# Substitutions in a nanobody facing a helical phage protein

A lysine stood out from the helical surface of the target, a phage protein from Lactococcus lactis, flanked by a tyrosine and several aliphatic side chains. The binder modelled against this surface was a nanobody of 117 residues.

Target sequence: MKISEIEEIIKEIKKMESRNEDVKECLEECIDCLDNSQSIYNKKVFISVNRVNCYVSTEGLKDFLVSEYKAQIDEISKLKETIGATE

Starting nanobody sequence: QVQLVESGGGLVQSGDSLRLSCTASGRTSGIPFMGWYRQAPGKRRELVADILRRNVLYYADSVKGRFTISRDNTKDTVYLQMNSLKPEDTAVYYCNAIDENEQRQYWGKGTQVTVSS

The predicted pose of the binder on its target:
């Protein structure tokens, strides 16, 4: 594997890690909302996909974000293995 | 590096209880997120329970009301109390931990739980 190929893989890993930090931040906001259960606004989250809007439960979004966060860690780990950057 | 060691598995009868333990060792700072998975023969590994920051919990529907996850941070240990066990709970149970700072997952080697009818 050429050094330039390794460098490109490292750049992709860093992009994926940065995106997954955003997932973690959303998850932390959901946890904060669930910790403050006295507000009805904390039980639902508004989402927009293109021009379609809906509300989803904060608890459900929390479960999804945990699943997504773990899945991205697995993908990052696989990519690290291709350049020998595993523990 | 983090190593996870499970214990507490065994052979029990339907209706019995077991308590699983998972102790983390090594560099354990930044691991507020731990959980349990299980894998039955011929099936995919499935999430059983998670414990997150501020002890926010998750349970699979199949175990709600019967299983309880808890944590003792002074011992870097997570517990899974399994009550009212059913033959369907038979599986290898794996401890999982997530290092959020390095975005890494760690797995234990698993402990067998067998529930006879």
């Amino acid at each position: 594997m050429k050094i330039s190929e390794i460098e490109e893989i490292i750049k992709e890993i860093k992009k994926m890690e940065s995106r997954n930090e955003d997932v973690k931040e959303c998850l932390e906001e959901c946890i904060d909302c669930l910790d403050n259960s006295q507000s009805i606004y904390n039980k639902k989250v508004f989402i927009s996909v293109n021009r379609v809007n809906c509300y989803v439960s904060t608890e459900g979004l929390k479960d999804f974000l945990v699943s997504e966060y773990k899945a991205q860690i697995d993908e990052i780990s696989k990519l690290k293995e291709t350049i020998g950057a595993t523990e | 590096q983090v190593q996870l060691v499970e214990s507490g598995g065994g052979l029990v009868q339907s209706g019995d209880s077991l308590r699983l333990s998972c102790t983390a060792s090594g560099r354990t700072s930044g691991i507020p997120f731990m959980g349990w998975y299980r894998q039955a023969p011929g099936k995919r590994r499935e999430l059983v329970a998670d414990i997150l920051r501020r002890n926010v919990l998750y349970y699979a529907d199949s175990v709600k009301g019967r299983f309880t996850i808890s944590r003792d941070n002074t011992k870097d240990t997570v517990y899974l109390q399994m009550n009212s066990l059913k033959p369907e709970d038979t599986a290898v149970y794996y401890c999982n931990a997530i290092d959020e700072n390095e975005q890494r997952q760690y797995w234990g080697k698993g402990t067998q739980v067998t529930v006879s009818s």

All structures and outcomes described here came from computational prediction, and none was confirmed by experiment. Residues are numbered sequentially along each chain, without an antibody numbering scheme. At each step a script made one substitution in the baseline, the best design up to that point, and the variant was compared with it.

In the starting model, the lysine, target Lys70, formed a salt bridge with binder Asp50 and a hydrogen bond with Tyr37 of the binder framework. The binder's CDR2 loop lay against target Glu28, Ile31 and Lys62, while CDR3 reached from target Glu17 to Glu87.

## Packing contacts of the three loops

The p.Ile98Leu variant was predicted to bind the target about as tightly as the baseline. In CDR3, Ile98 had rested against target Lys70, whereas leucine lay against target Tyr69 and Ile73. Binder Phe33 also moved, leaving target Val66 and Lys70 for Leu27. The two aliphatic isomers apparently offered comparable ways of covering this surface, and Ile98 was retained.

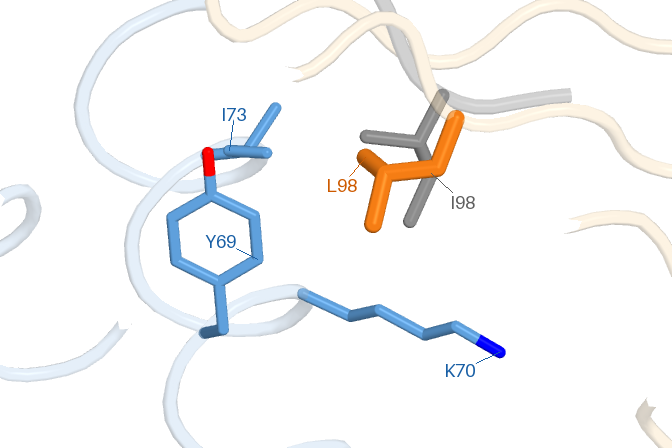
The p.Ile98Leu substitution near target Tyr69, Lys70 and Ile73, with the old side chain in gray, the new one in orange and target residues in blue. These views use one predicted model apiece and draw its polar contacts as dashes; the text follows the consensus of the predictions, so the two can differ.

Introduced into CDR2, p.Leu52Ala lowered the predicted affinity. Leu52 had packed against target Ile31, and the alanine variant could not be placed on the target with confidence. A methyl group was probably too short to maintain this hydrophobic contact. The baseline kept its leucine.

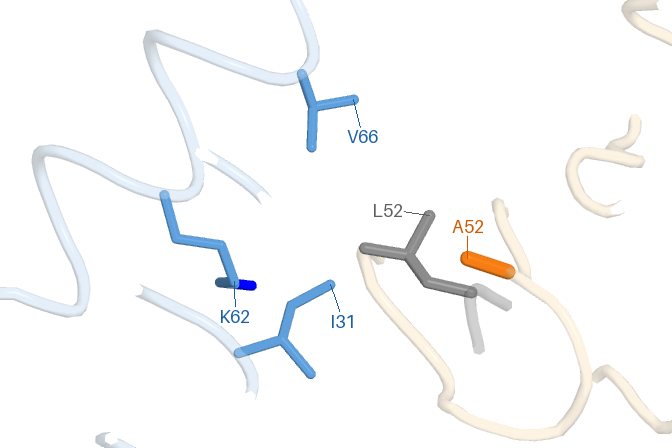
The p.Leu52Ala substitution, shown with target Ile31, Lys62 and Val66.

In CDR1, p.Phe33Gly was expected to weaken binding, and it was discarded. The phenyl ring had covered target Val66 and Lys70, whose long aliphatic stem can pack like a hydrophobic residue. No reliable complex emerged with glycine. Removing the whole side chain may have left a cavity or loosened the loop, although the two possibilities could not be separated.

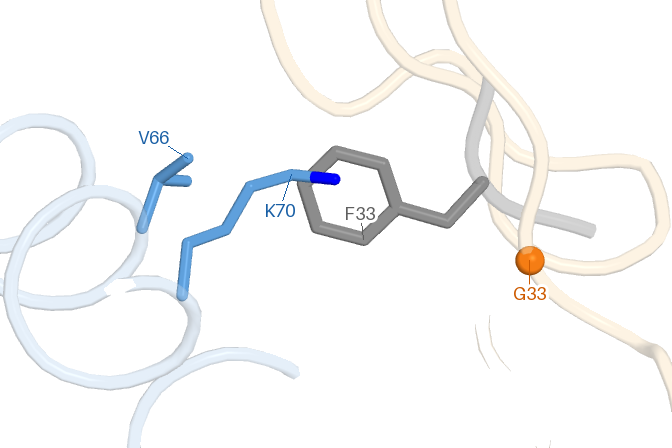
The p.Phe33Gly substitution, shown with target Val66 and Lys70.

The prediction for p.Val56Gly was a regression from the baseline. Val56 of CDR2 had leaned on target Lys62, the same residue that was hydrogen-bonded to the backbone of binder Leu57. The variant's position on the target was uncertain. Because a β-branched residue restrains the backbone and glycine frees it, the cost may have lain in loop shape as much as in packing. Valine stayed.

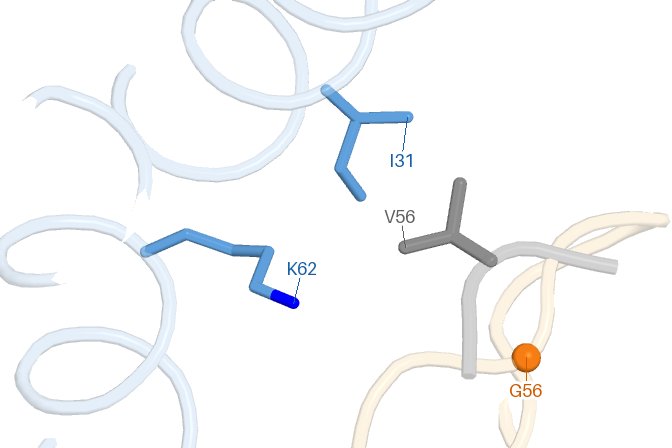
The p.Val56Gly substitution, shown with target Ile31 and Lys62.

The complex formed by the p.Glu100Gly variant was modelled as less tight than that of the baseline. Glu100 of CDR3 had lain against target Lys24 and Tyr69, though also close to the like charge of target Glu28. Glycine gave no dependable binding geometry, which suggested that any relief of repulsion was outweighed by lost packing or added flexibility. The starting sequence remained the baseline.

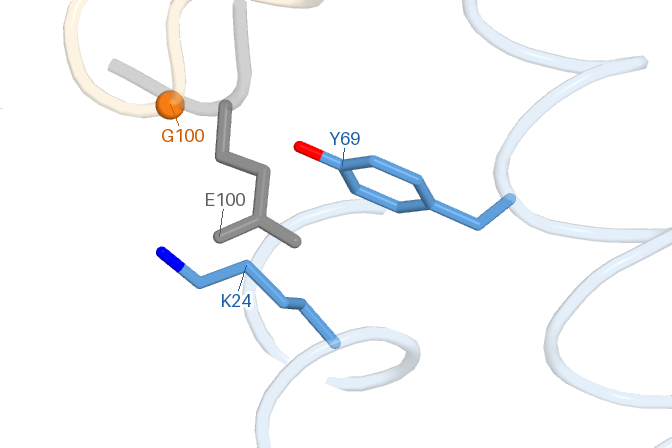
The p.Glu100Gly substitution, shown with target Lys24 and Tyr69.

## Loop positions along the Lys24 to Asp35 helix

With p.Pro32Leu in CDR1, the computed affinity improved. Proline had made no consistent contact with the target, whereas leucine reached target Lys24 and Tyr69. Neighbouring binder residues gained packing too: Phe33 on target Tyr69, Leu52 on target Leu27, and Ile98 on target Ile73.

In exchange, binder Arg54 lost its salt bridges to target Asp32 and Asp35, and binder Val56 parted from target Lys62. Broader nonpolar packing thus appeared to be worth more than those ion pairs, which compete with water at a protein surface. This variant became the baseline.

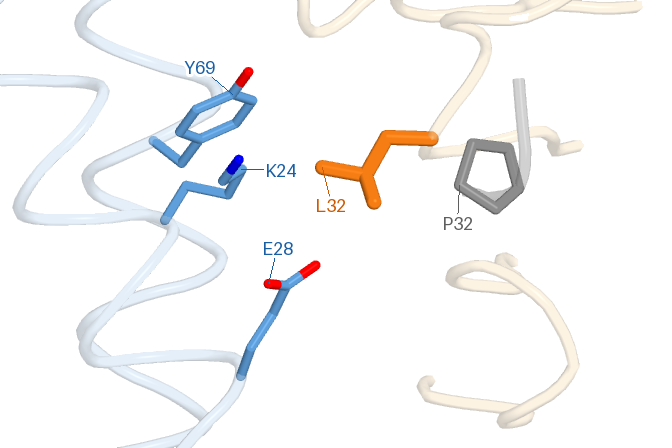
The p.Pro32Leu substitution, shown with target Lys24, Glu28 and Tyr69.

Binding was expected to be essentially unchanged by p.Asp99Glu. Asp99 of CDR3 had only grazed target Tyr69, and the longer glutamate found no lasting partner. A hydrogen bond between binder Gln1 and target Glu87 disappeared without evident cost. A neutral result was reasonable for a substitution that preserved charge at a position with so little contact, and it was not carried forward.

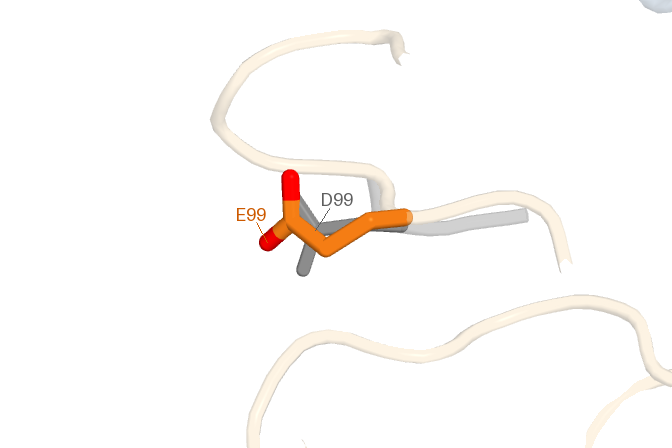
The p.Asp99Glu substitution, with no target residue near enough to be drawn.

For p.Arg53His, the prediction showed no real change from the baseline. Arg53 of CDR2 had formed a salt bridge with target Glu28, which the shorter, largely neutral histidine scarcely reached. Elsewhere, binder Gln1 and Arg104 lost their hydrogen bonds to target Glu87, and binder Glu100 approached the like charge of target Glu21. The contacts did not explain why these changes cost so little, but the salt bridge seemed dispensable. Arg53 was nevertheless kept.

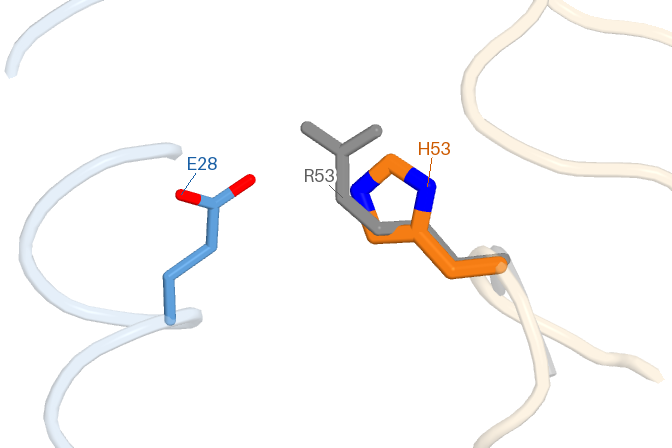
The p.Arg53His substitution, shown with target Glu28.

The p.Asn55Tyr variant was predicted to form a tighter complex than the baseline. Asn55 of CDR2 had packed against target Ile31 alone. Tyrosine preserved that contact and extended it to target Leu34 and Asp35, on the next turn of the helix. An aromatic ring with a polar tip plausibly suited a place where exposed aliphatic residues bordered an acidic one. Tyr55 joined Leu32 in the baseline.

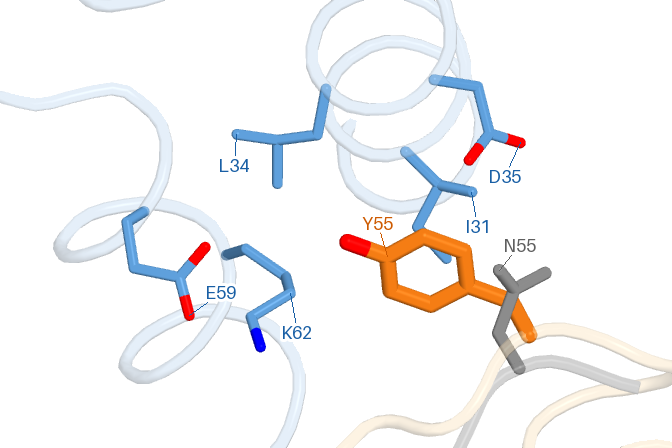
The p.Asn55Tyr substitution, shown with target Ile31, Leu34, Asp35, Glu59 and Lys62.

## The surroundings of target Lys70

When p.Asp50Asn was introduced, the predicted affinity fell sharply. The salt bridge from binder Asp50 to target Lys70 gave way to a marginal contact, with no other change noted at the interface. Asparagine is nearly the same size as aspartate but uncharged, so the result pointed to the negative charge itself. A lysine enclosed by binder side chains is partly stripped of water and probably needs such a counterion. Asp50 was retained.

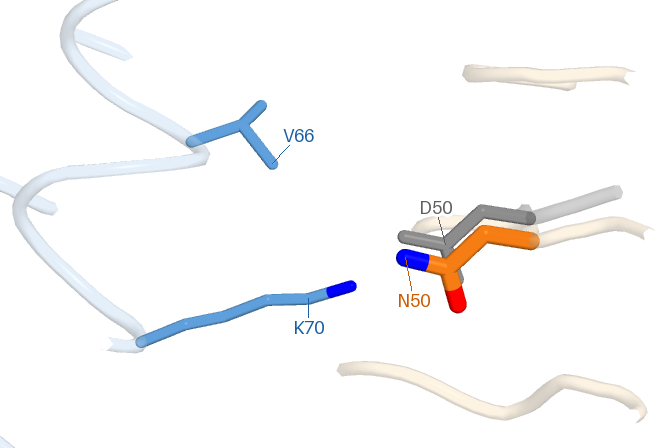
The p.Asp50Asn substitution, shown with target Val66 and Lys70.

In CDR1, p.Phe33Ile was expected to strengthen binding. Phe33 had packed against target Val66, Tyr69 and Lys70, whereas isoleucine only brushed Tyr69. Binder Ile98 and Gln103 also lost their packing on target Ile73, so the contacts did not account for the gain. Taken with the earlier glycine result, it suggested that the position needed some hydrophobic bulk but not a ring, at least once Leu32 was beside it. Ile33 entered the baseline.

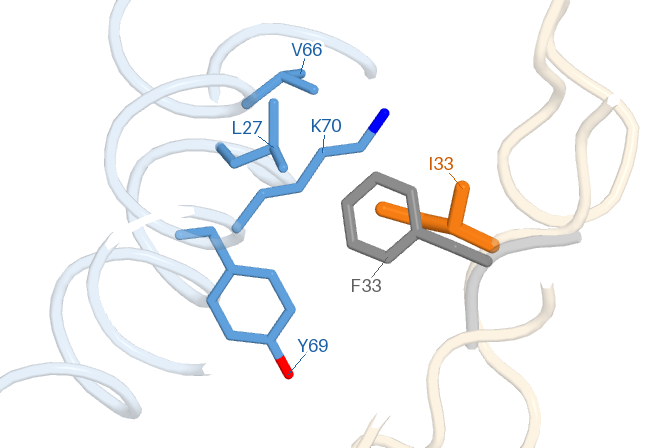
The p.Phe33Ile substitution, shown with target Leu27, Val66, Tyr69 and Lys70.

The modelled outcome of p.Asp50Trp was a large regression. Tryptophan packed against target Tyr69 and Lys70 in place of the salt bridge, and the nanobody shifted on the target. New contacts joined binder Leu47 to target Lys70, binder Arg53 to target Asp32, and binder Leu57 to target Leu27.

However, binder Leu32 left target Tyr69, binder Ile98 left target Lys70, and the Leu57 backbone lost its hydrogen bond to target Lys62. As with asparagine, the missing charge was the likely cause, here perhaps compounded by bulk. The variant was rejected.

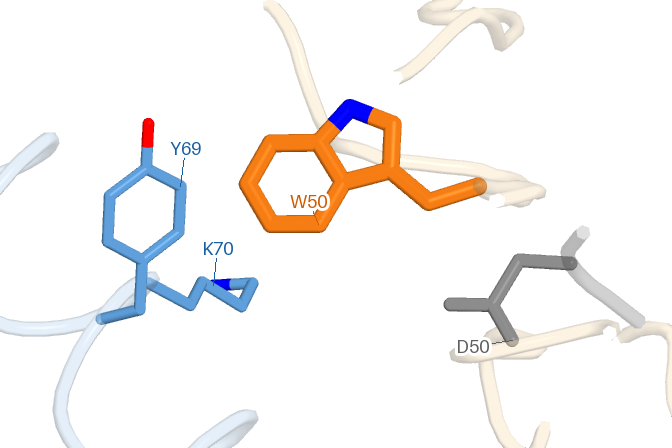
The p.Asp50Trp substitution, shown with target Tyr69 and Lys70.

## CDR3 and its neighbourhood

The p.Arg104Asn variant was computed to bind about as tightly as the baseline. Arg104 had lain against Glu87, the target's C-terminal residue, and formed a hydrogen bond with its backbone. Asparagine bonded to target Lys80 instead, while binder Glu100 lost its packing on target Lys24. One peripheral polar contact seemed to have replaced another of similar value, and the baseline stood.

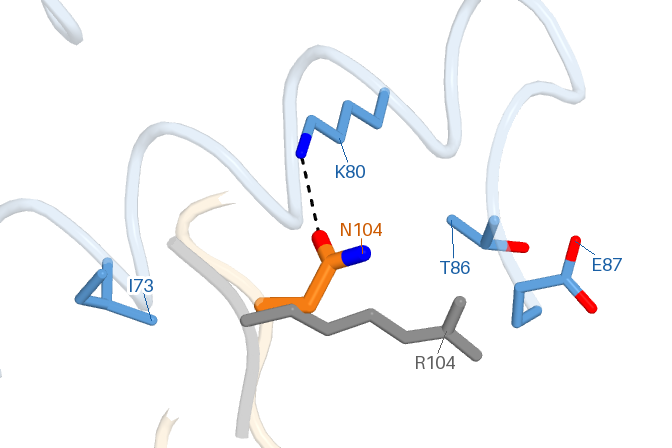
The p.Arg104Asn substitution, shown with target Ile73, Lys80, Thr86 and Glu87.

At the same position, p.Ser104 replaced arginine (p.Arg104Ser) and the predicted affinity was conserved. The small serine gave up the hydrogen bond and packing at target Glu87, making only glancing contact with that residue and target Ile73. Since it needed no replacement bond to match the baseline, position 104 probably contributed little, as might be expected opposite a chain terminus. Arginine was left in place.

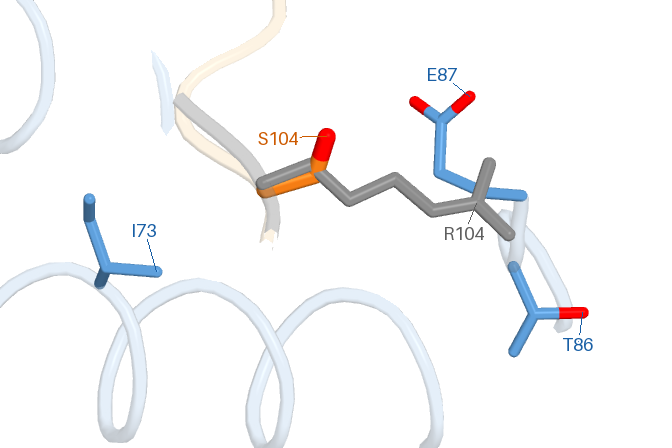
The p.Arg104Ser substitution, shown with target Ile73, Thr86 and Glu87.

Repeated on the baseline that now carried Ile33, p.Asp50Asn was expected to weaken binding greatly. The salt bridge to target Lys70 was removed, and this time the nanobody could not be positioned reliably at all. The apparent need for a charge at binder position 50 therefore held with either phenylalanine or isoleucine at position 33. Aspartate was again kept.

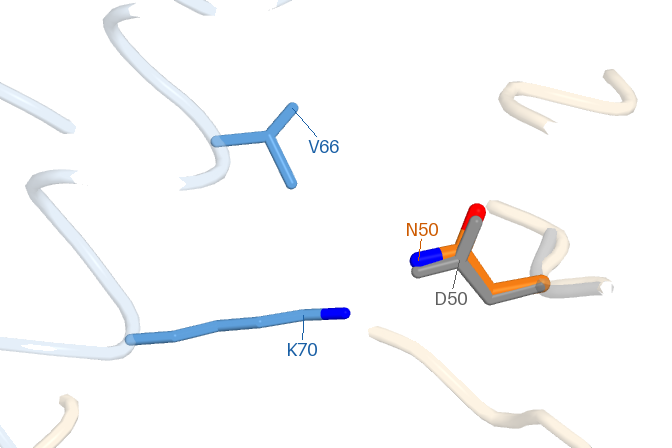
The p.Asp50Asn variant laid onto the earlier design's pose, shown with target Val66 and Lys70.

The prediction for p.Ile98Glu was a large regression from the baseline. Ile98 had packed against target Lys70, but glutamate did not pair with that lysine. The nanobody adopted a different pose, in which Glu98 formed a salt bridge with target Lys24 and sat near the like charge of target Glu21. Given that leucine had been tolerated, the position appeared to need a nonpolar side chain, and the substitution was not adopted.

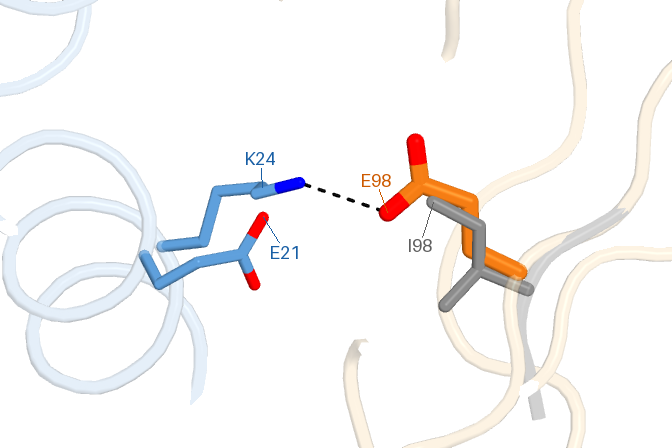
The p.Ile98Glu substitution, with the old binder laid onto the new pose and target Glu21 and Lys24 drawn.

## The interface as a whole

The best design was p.Pro32Leu/p.Phe33Ile/p.Asn55Tyr. It was predicted to bind far better than the starting nanobody, and its interface was modelled with confidence.

Final nanobody sequence: QVQLVESGGGLVQSGDSLRLSCTASGRTSGILIMGWYRQAPGKRRELVADILRRYVLYYADSVKGRFTISRDNTKDTVYLQMNSLKPEDTAVYYCNAIDENEQRQYWGKGTQVTVSS

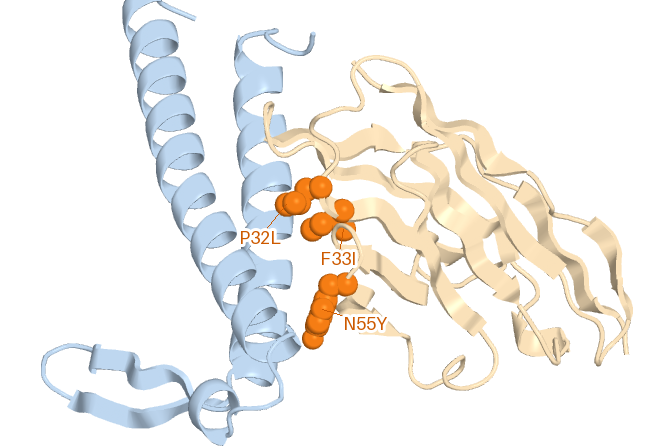
The whole final complex, with the target in pale blue, the binder in pale orange and the side chains that differ from the start as orange spheres.

Above all, the predictions favored aspartate at binder position 50 to pair with target Lys70, with nonpolar isoleucine or leucine nearby at position 98. They also favored hydrophobic coverage by binder Leu32 on target Lys24 and Tyr69, binder Leu52 on target Leu27 and Ile31, and binder Tyr55 on target Ile31, Leu34 and Asp35. At binder position 33, a medium-sized aliphatic side chain was preferred.

Binder Glu100, which ended in a salt bridge with target Lys24, and binder Val56 both fared better than glycine. The hydrogen bonds from binder Tyr37, Gln103 and Gln105 persisted but were never tested, while positions 53, 99 and 104 tolerated the substitutions tried. The changes the predictions disfavored were an uncharged residue at position 50, a carboxylate at 98, shortening of Leu52, and glycine at 33, 56 or 100.